# Mutating a minibinder against an Sll1717-family P-loop ATPase

The target was an Sll1717-family P-loop ATPase from Lactobacillaceae, or possibly one domain of it.

Target sequence: YKKLSDEKLFNLVFRSNGKRTENPFRFIVNRGFGRPRDVIQYLNLIKRTFPNEGFINYDMAKKVQSDYCSWFYNELQNEISILNRHKSIARVIDAIKKNGKVVFSYKDIDTIIKDSPDEFIDIIDLKSELKSLFTLGAIGNYERKKGHKSPIIEYSYRDGAYNPDFSKNFLVHPALKVYLSL

Starting binder sequence: MTEEERDQKELYQLLVGIIEKNMANNREIIRRAAGNEAIVAAARERIELGGELLERLAENYGRYAAAARRRRAQ

Structure prediction before any mutation:
């Protein structure tokens, strides 16, 4: 498996327009959990919408992004639904949406819950529910270190982290960010 | 065969289909632009590139599939 073959495949099939730093392939992969089935679903939506094209570009991927993220969210909800505390976990997603920021702290969500206690009465244990969302891949950890140009981002499915670090901020997964309109 | 292995095969087949569609579109360009040598030459180069990419993709998938069979045999 050689690096030159990957560049040829990217150039023929996944066409960058030069205006974006993220190529179409990475854009698609980043909206999943690093699984082939996520890429397959995205590519099938593109192929259904653009059946006569022999390539994938950023504009095509953006055209179907909302439909893909709806599928992604439905798959995530299915995984949540089999957990004992599924109602509490789902309500924490609602609190994250109400907070309205893609990067947030434990304290940010705790404040949202305490400011609207009737709405969030079903949340049993915020830390436990955030851990569940982290393990599922719906959120990651986010840290901006002094002197670094890029943040340090960790997801369970990508980086092998089993437990979140509550001393750091959280980051909403890109597909969930789109679905929640953050 | 595991679910991951089935998904990898399906992804390979999807990429093959996209490349084959690219090549078919370039064959149509050749038919429609037969009198324009620059357009025809560019389309021929894309078809050749597509063929080379199909061979490379088949080789890469073949290595993956062979490795997967060895893991299952252990």
């Amino acid at each position: 498996y050689k690096k030159l073959s990957d560049e040829k495949l990217f150039n023929l099939v996944f066409r960058s327009n030069g205006k974006r730093t993220e190529n179409p392939f990475r854009f698609i992969v980043n909206r999943g959990f690093g699984r082939p089935r996520d890429v397959i679903q995205y590519l099938n939506l593109i192929k259904r919408t653009f059946p006569n094209e022999g390539f994938i570009n950023y504009d095509m991927a953006k055209k179907v992004q909302s439909d893909y993220c709806s599928w992604f969210y439905n798959e995530l909800q299915n995984e949540i639904s089999i957990l004992n505390r599924h109602k509490s976990i789902a309500r924490v997603i609602d609190a994250i949406k109400k907070n309205g920021k893609v990067v947030f702290s434990y304290k940010d969500i705790d404040t949202i819950i305490k400011d609207s206690p009737d709405e969030f009465i079903d949340i049993i244990d915020l830390k436990s529910e955030l851990k569940s969302l982290f393990t599922l891949g719906a959120i990651g950890n986010y840290e901006r270190k002094k002197g670094h140009k890029s943040p340090i981002i960790e997801y369970s499915y990508r980086d092998g982290a089993y437990n979140p670090d509550f001393s750091k901020n959280f980051l909403v997964h890109p597909a969930l960010k789109v679905y929640l309109s953050l | 065969m595991t679910e991951e292995e089935r998904d990898q095969k399906e992804l390979y087949q999807l990429l093959v289909g996209i490349i084959e569609k690219n090549m078919a579109n370039n064959r149509e360009i050749i038919r429609r632009a037969a009198g324009n040598e620059a357009i025809v030459a560019a389309a021929r180069e894309r078809i050749e590139l597509g063929g080379e990419l199909l061979e490379r993709l088949a080789e890469n998938y073949g290595r993956y599939a062979a490795a997967a069979r060895r893991r299952r045999a252990q």

All structures here were computed, so every effect on binding is a prediction, not a measurement.

## The middle of helix 1

The first mutant changed binder Ile18, which touched target Val13, to Leu. The mutation seemed to help predicted binding, and this mutant became the parent, the design on which further mutations were made. Leu18 kept the contact and also reached target Gly54, Phe55 and Ile56. Leucine branches farther from the backbone than isoleucine, which probably suited the space beside this loop.

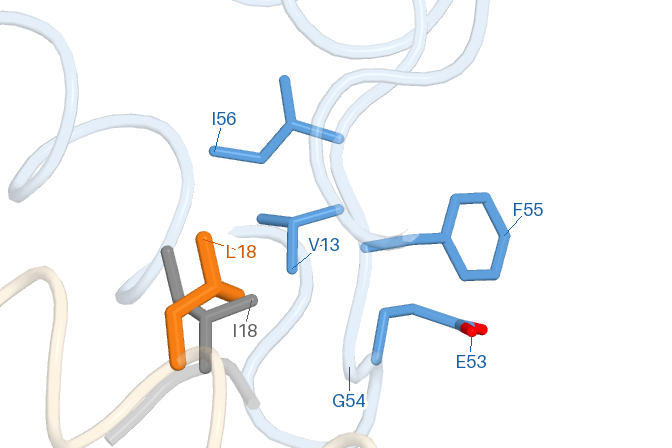
Ile18 to Leu, with the old side chain gray, the new one orange, and target Val13 and Glu53 through Ile56 blue. In every panel, a dashed line is a polar contact in that particular model; the text goes by what most predictions agree on, which may be fewer bonds.

Binder Leu14, which lay against target Ile40 and Asn44, was changed to Pro. The outcome for predicted binding was a large decline. The binder could no longer be placed reliably on the target. Proline lacks the backbone NH needed for helical hydrogen bonding, so it may have distorted helix 1.

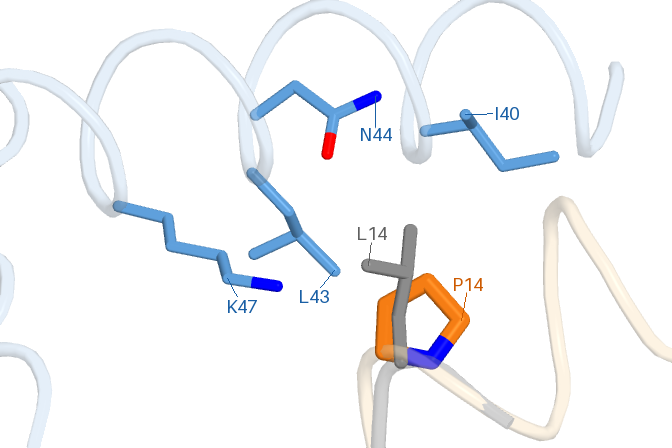
Leu14 to Pro, overlaid on the parent's pose near target Ile40, Leu43, Asn44 and Lys47.

## Around target Leu9 and Val13

Binder Arg56 was changed to Gly. The arginine had formed a hydrogen bond with target Ser5, a salt bridge with Asp6 and a contact with Leu9. In this mutant, the binder's modelled hold was far weaker. Gly56 made no lasting contact, and its flexibility may also have loosened helix 2.

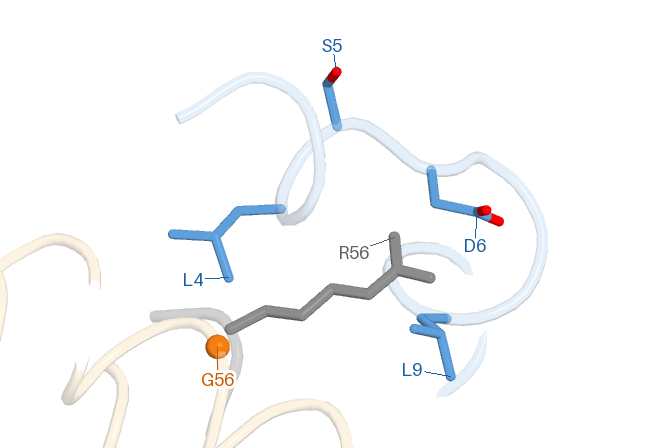
Arg56 to Gly, beside target Ser5, Asp6 and Leu9.

Binder Ile19 to Thr and Leu53 to Phe came together. Ile19 had only grazed target Val13, while Leu53 rested on target Leu9. The pair seemed to help predicted binding and was carried forward. Thr19 remained marginal, but Phe53 touched target Leu9, Phe10 and Val13. Binder Leu49 gained target Leu12, while binder Arg56 lost Leu9. Broader hydrophobic packing might have contributed, although neither mutation was tested alone.

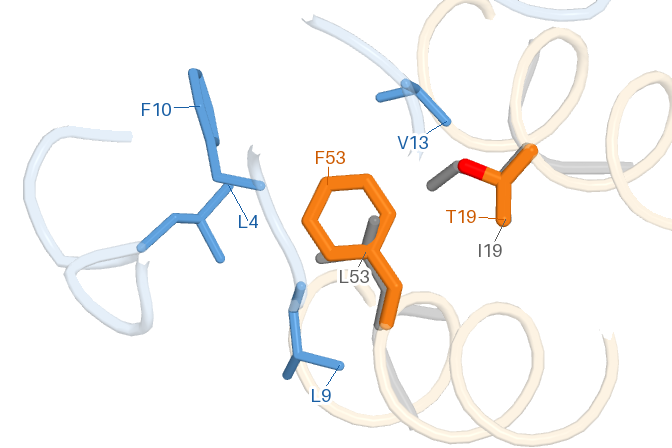
Leu53 to Phe and Ile19 to Thr, near target Leu9, Phe10 and Val13.

Binder Glu3, salt-bridged to target Arg37, was changed to Arg, and Phe53, on target Leu9, Phe10 and Val13, to Glu. The predicted outcome was a steep decline. Arg3 put a positive charge beside target Arg37, and Glu53 retained only Leu9. Charge repulsion, a carboxylate on a hydrophobic patch, or both could have been responsible.

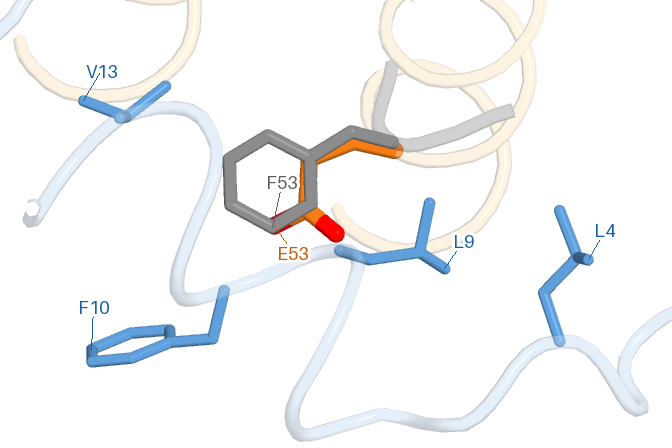
Phe53 to Glu, facing target Leu9, Phe10 and Val13.

Binder Leu49 to Trp was paired with Glu52 to Tyr. Both old residues touched target Leu9, and Leu49 also met Lys8 and Leu12. The binder's computed hold was much weaker. No dependable binding geometry emerged, perhaps because the aromatic rings crowded the target helix.

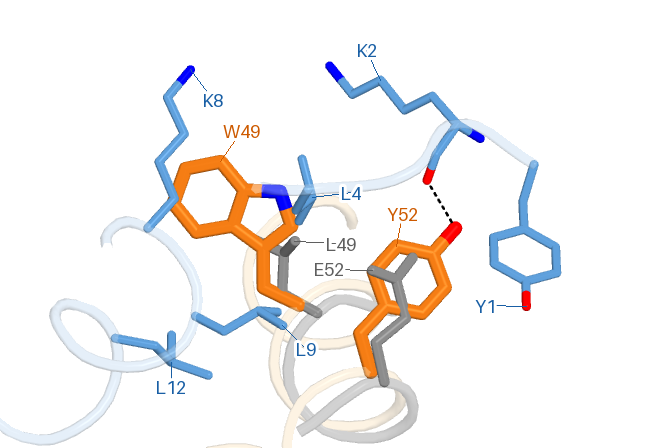
Leu49 to Trp and Glu52 to Tyr, near target Lys8, Leu9 and Leu12.

Binder Leu18, nestled against target Val13, Gly54 and Ile56, became Arg, while Tyr61, which had no regular partner, became Phe. The pair seemed to hurt predicted binding badly. The binder's placement became uncertain. Burying a charge at position 18 was the likelier cause, though it was not isolated.

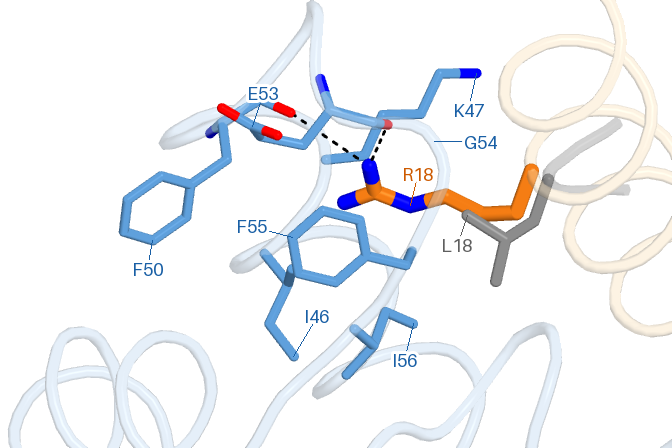
Leu18 to Arg, with target Lys47, Phe50 and Glu53 through Ile56.

Binder Gln8, against target Pro36, was changed to Met, and Phe53, against target Leu9, Phe10 and Val13, went back to Leu. The outcome for predicted binding was an improvement, so the parent now carried Met8, Leu18 and Thr19, with Leu53 restored. Met8 still touched target Pro36, Leu53 gave up Phe10, and binder Asp7 gained target Ile40. Methionine may have suited the nonpolar proline ring better than glutamine, but the two mutations' effects could not be separated. An aromatic ring at position 53 was evidently dispensable.

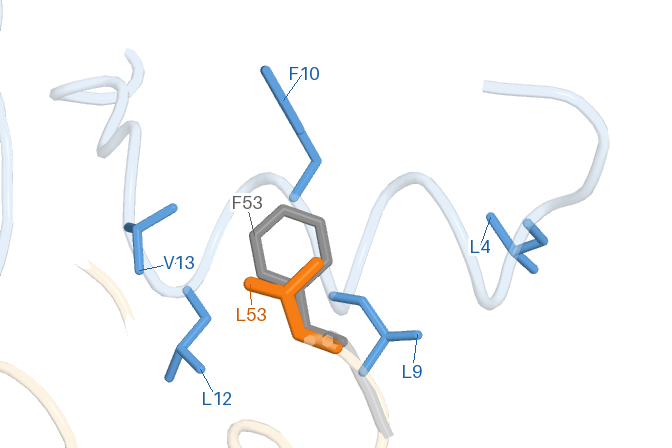
Phe53 to Leu, beside target Leu9, Phe10 and Val13.

## The binder's periphery and target Arg37

Binder Leu54 to Ile and Ala65 to Arg altered two residues with no consistent target contact. The binder's expected hold was essentially unchanged, and the parent stayed. Neither new side chain engaged the target, which probably explained the tolerance.

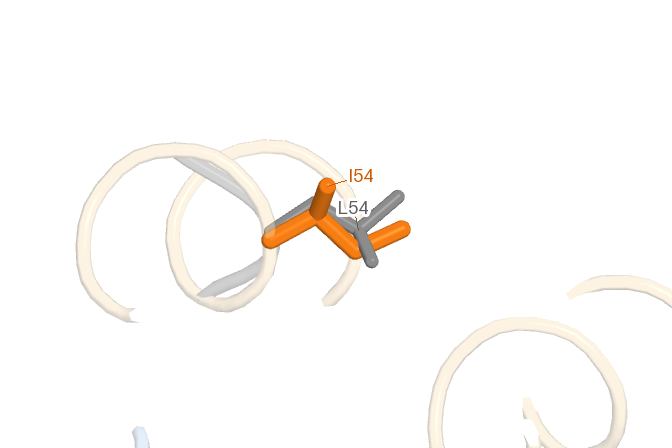
Leu54 to Ile, with no target residue near enough to draw.

Binder Ala65 to Arg, off the interface, was then combined with Glu3 to Gln, at a salt bridge with target Arg37. The pair seemed not to matter for predicted binding and was not kept. Gln3 only brushed Arg37, and binder Asp7 lost target Ile40. The salt bridge from position 3 appeared expendable, perhaps because Asp7 also paired with Arg37.

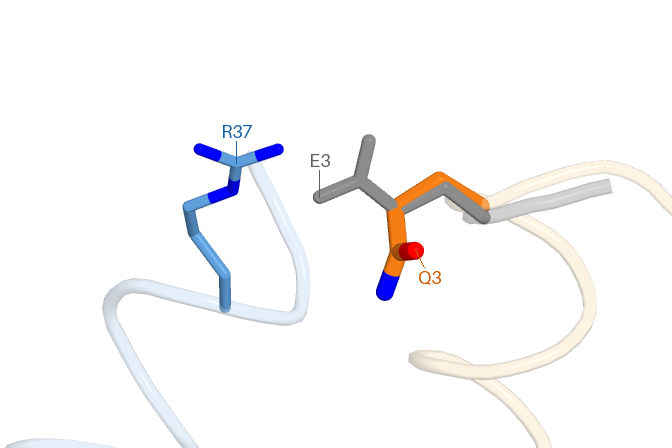
Glu3 to Gln, beside target Arg37.

Binder Asp7, which paired with target Arg37 and touched Ile40, was changed to Ile. Binder Asn25, hydrogen-bonded to the backbone of target Asn52, was changed to Leu. The predicted result was a large decline. Ile7 met target Pro36 and Arg37, and Leu25 met Glu53, but the hydrogen bond and both salt bridges to Arg37, including that from binder Glu3, were gone. The new packing apparently could not replace these polar interactions.

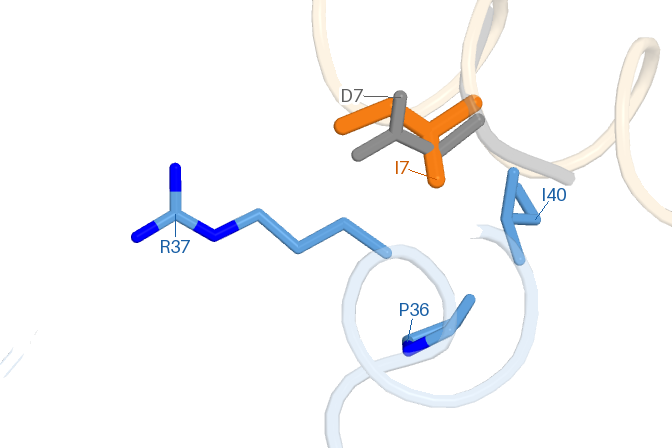
Asp7 to Ile, near target Pro36, Arg37 and Ile40.

## Target Val39 and Ile40

Binder Leu11, seated on target Val39 and Ile40, became Met. In this mutant, the modelled hold was weaker. Met11 kept both contacts and added target Pro36, so contacts alone did not explain the loss. The more flexible methionine may have fitted less snugly.

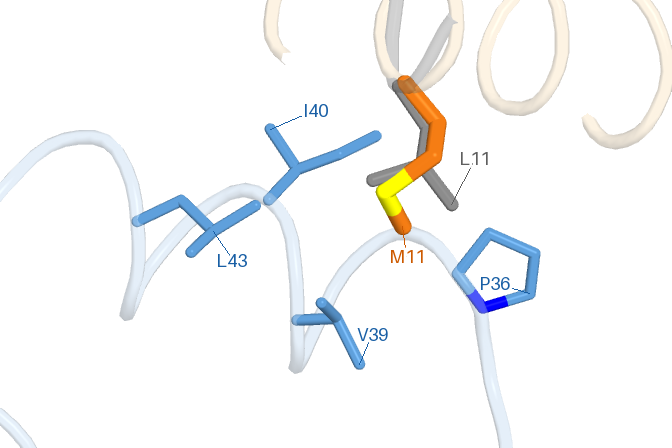
Leu11 to Met, among target Pro36, Val39, Ile40 and Leu43.

Binder Leu11, on that same patch, became Asn, while Leu18, against target Val13 and Gly54 through Ile56, became Met. Together they seemed to hurt predicted binding severely. The complex had no trustworthy arrangement. A short polar residue probably suited Val39 and Ile40 poorly, although Met18 could have contributed.

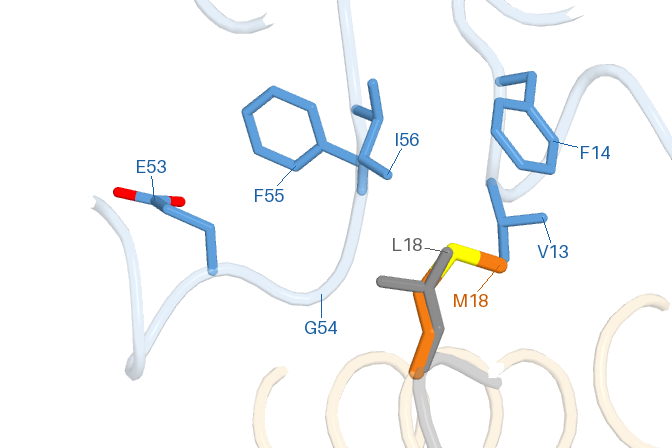
Leu18 to Met, overlaid on the parent's pose near target Val13, Phe14 and Glu53 through Ile56.

## Outlying positions and the target's Gly54 loop

Binder Leu54, which lay outside the interface, was changed to Ile alone. The predicted outcome was no real change, and the parent was retained. Ile54 found no partner either. Binder Asp7 lost its contact with target Ile40, apparently at little cost.

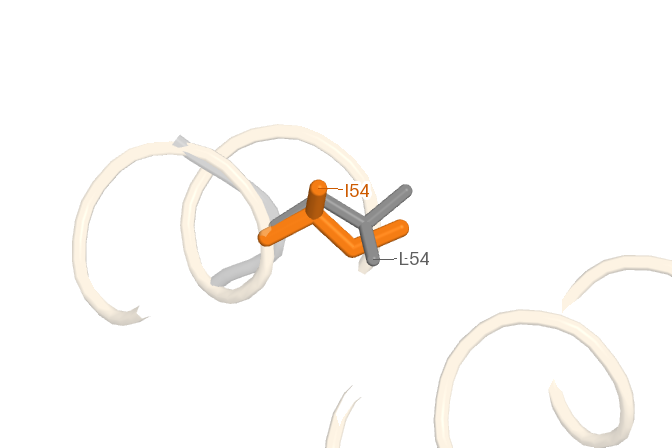
Leu54 to Ile, with no target residue within drawing range.

Binder Leu15 to Glu came with Asn22 to Leu. Leu15 had touched target Phe14, while Asn22 met target Leu12, Val13 and Gly54 and hydrogen-bonded to the Gly54 backbone. The binder's computed hold was far weaker. Glu15 disengaged, Leu22 lost Val13 and the hydrogen bond, and binder Leu18 lost target Gly54 and Phe55. Either mutation could have unsettled this region.

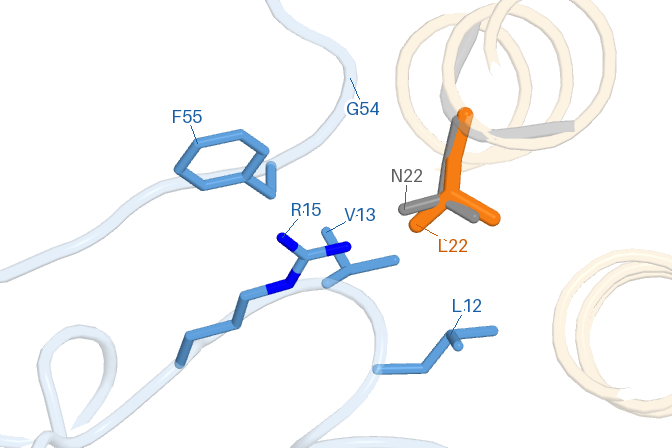
Asn22 to Leu, near target Leu12, Val13 and Gly54.

Binder Glu3, the partner of target Arg37, became Gln, as did Ala33, a loop residue clear of the target. The mutations seemed to make little difference to predicted binding and were dropped. Neither glutamine held a contact, again suggesting that position 3 did not need a salt bridge.

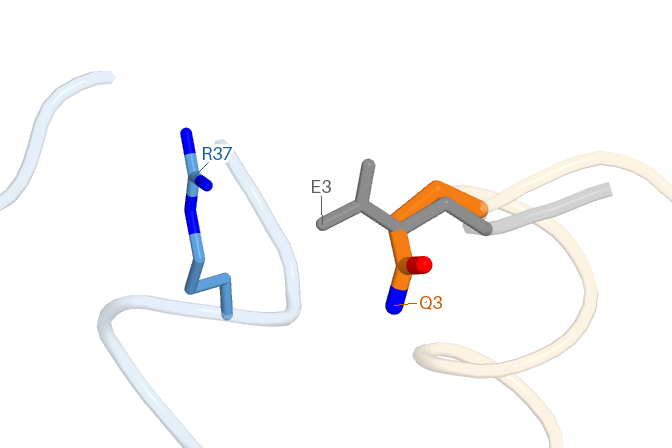
Glu3 to Gln, shown with target Arg37.

Binder Asn22, with its hydrogen bond to target Gly54 and contacts with Leu12 and Val13, was changed to Tyr. The outcome for predicted binding was a sharp decline. Tyr22 touched the same three residues but lacked the hydrogen bond, and contacts along binder helix 2 shifted toward target Leu4. Both the missing bond and the added bulk probably mattered.

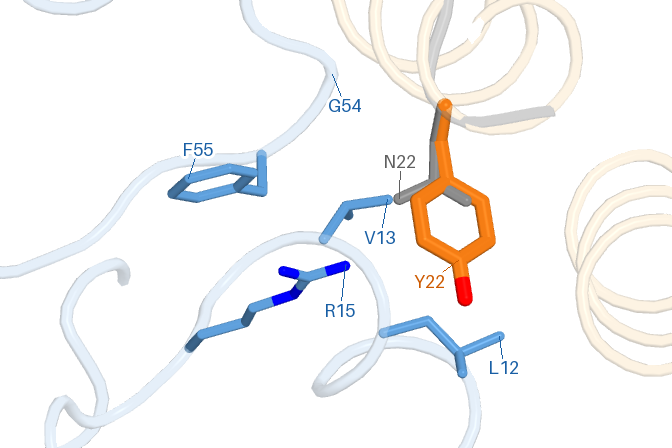
Asn22 to Tyr, beside target Leu12, Val13 and Gly54.

## The whole interface

The best design carried Gln8 to Met, Ile18 to Leu and Ile19 to Thr, and its predicted binding was far better than that of the starting binder.

Final binder sequence: MTEEERDMKELYQLLVGLTEKNMANNREIIRRAAGNEAIVAAARERIELGGELLERLAENYGRYAAAARRRRAQ

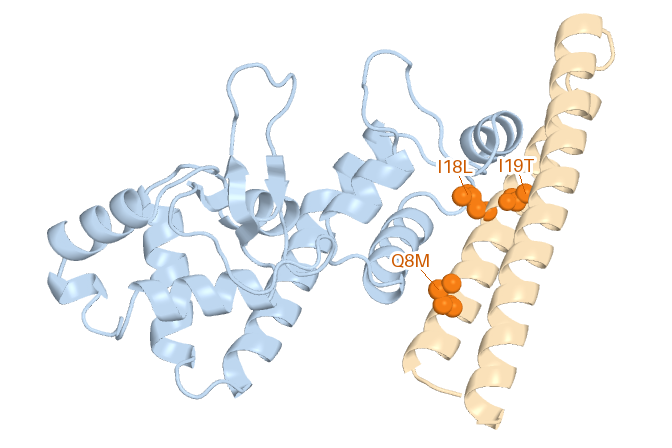
The final complex, with the target pale blue, the binder pale orange, and side chains that differ from the start as orange spheres.

The predictions favored a hydrophobic stripe on binder helix 1: Leu11 and Leu14 around target Ile40, Leu15 on target Phe14, and Leu18 between target Val13 and the Gly54 loop. Shape counted, since leucine outperformed isoleucine at position 18 and methionine at position 11. Met8 and Thr19 were supported only in combination with other mutations. On helix 2, the favored designs had Leu49 and either Leu or Phe at position 53, covering target Leu9.

The models also favored polar anchors, most clearly binder Asn22 to the target Gly54 backbone and binder Arg56 to target Asp6. Binder Asp7 and Asn25, reaching target Arg37 and Asn52, mattered at least as a pair, while binder positions 3, 33, 54 and 65 tolerated some change. The predictions argued against proline at position 14, glycine at 56 and a bulky ring at 22. Less directly, paired mutations warned against charged or polar residues on the hydrophobic patches, large aromatics at 49 and 52, and a positive charge beside target Arg37.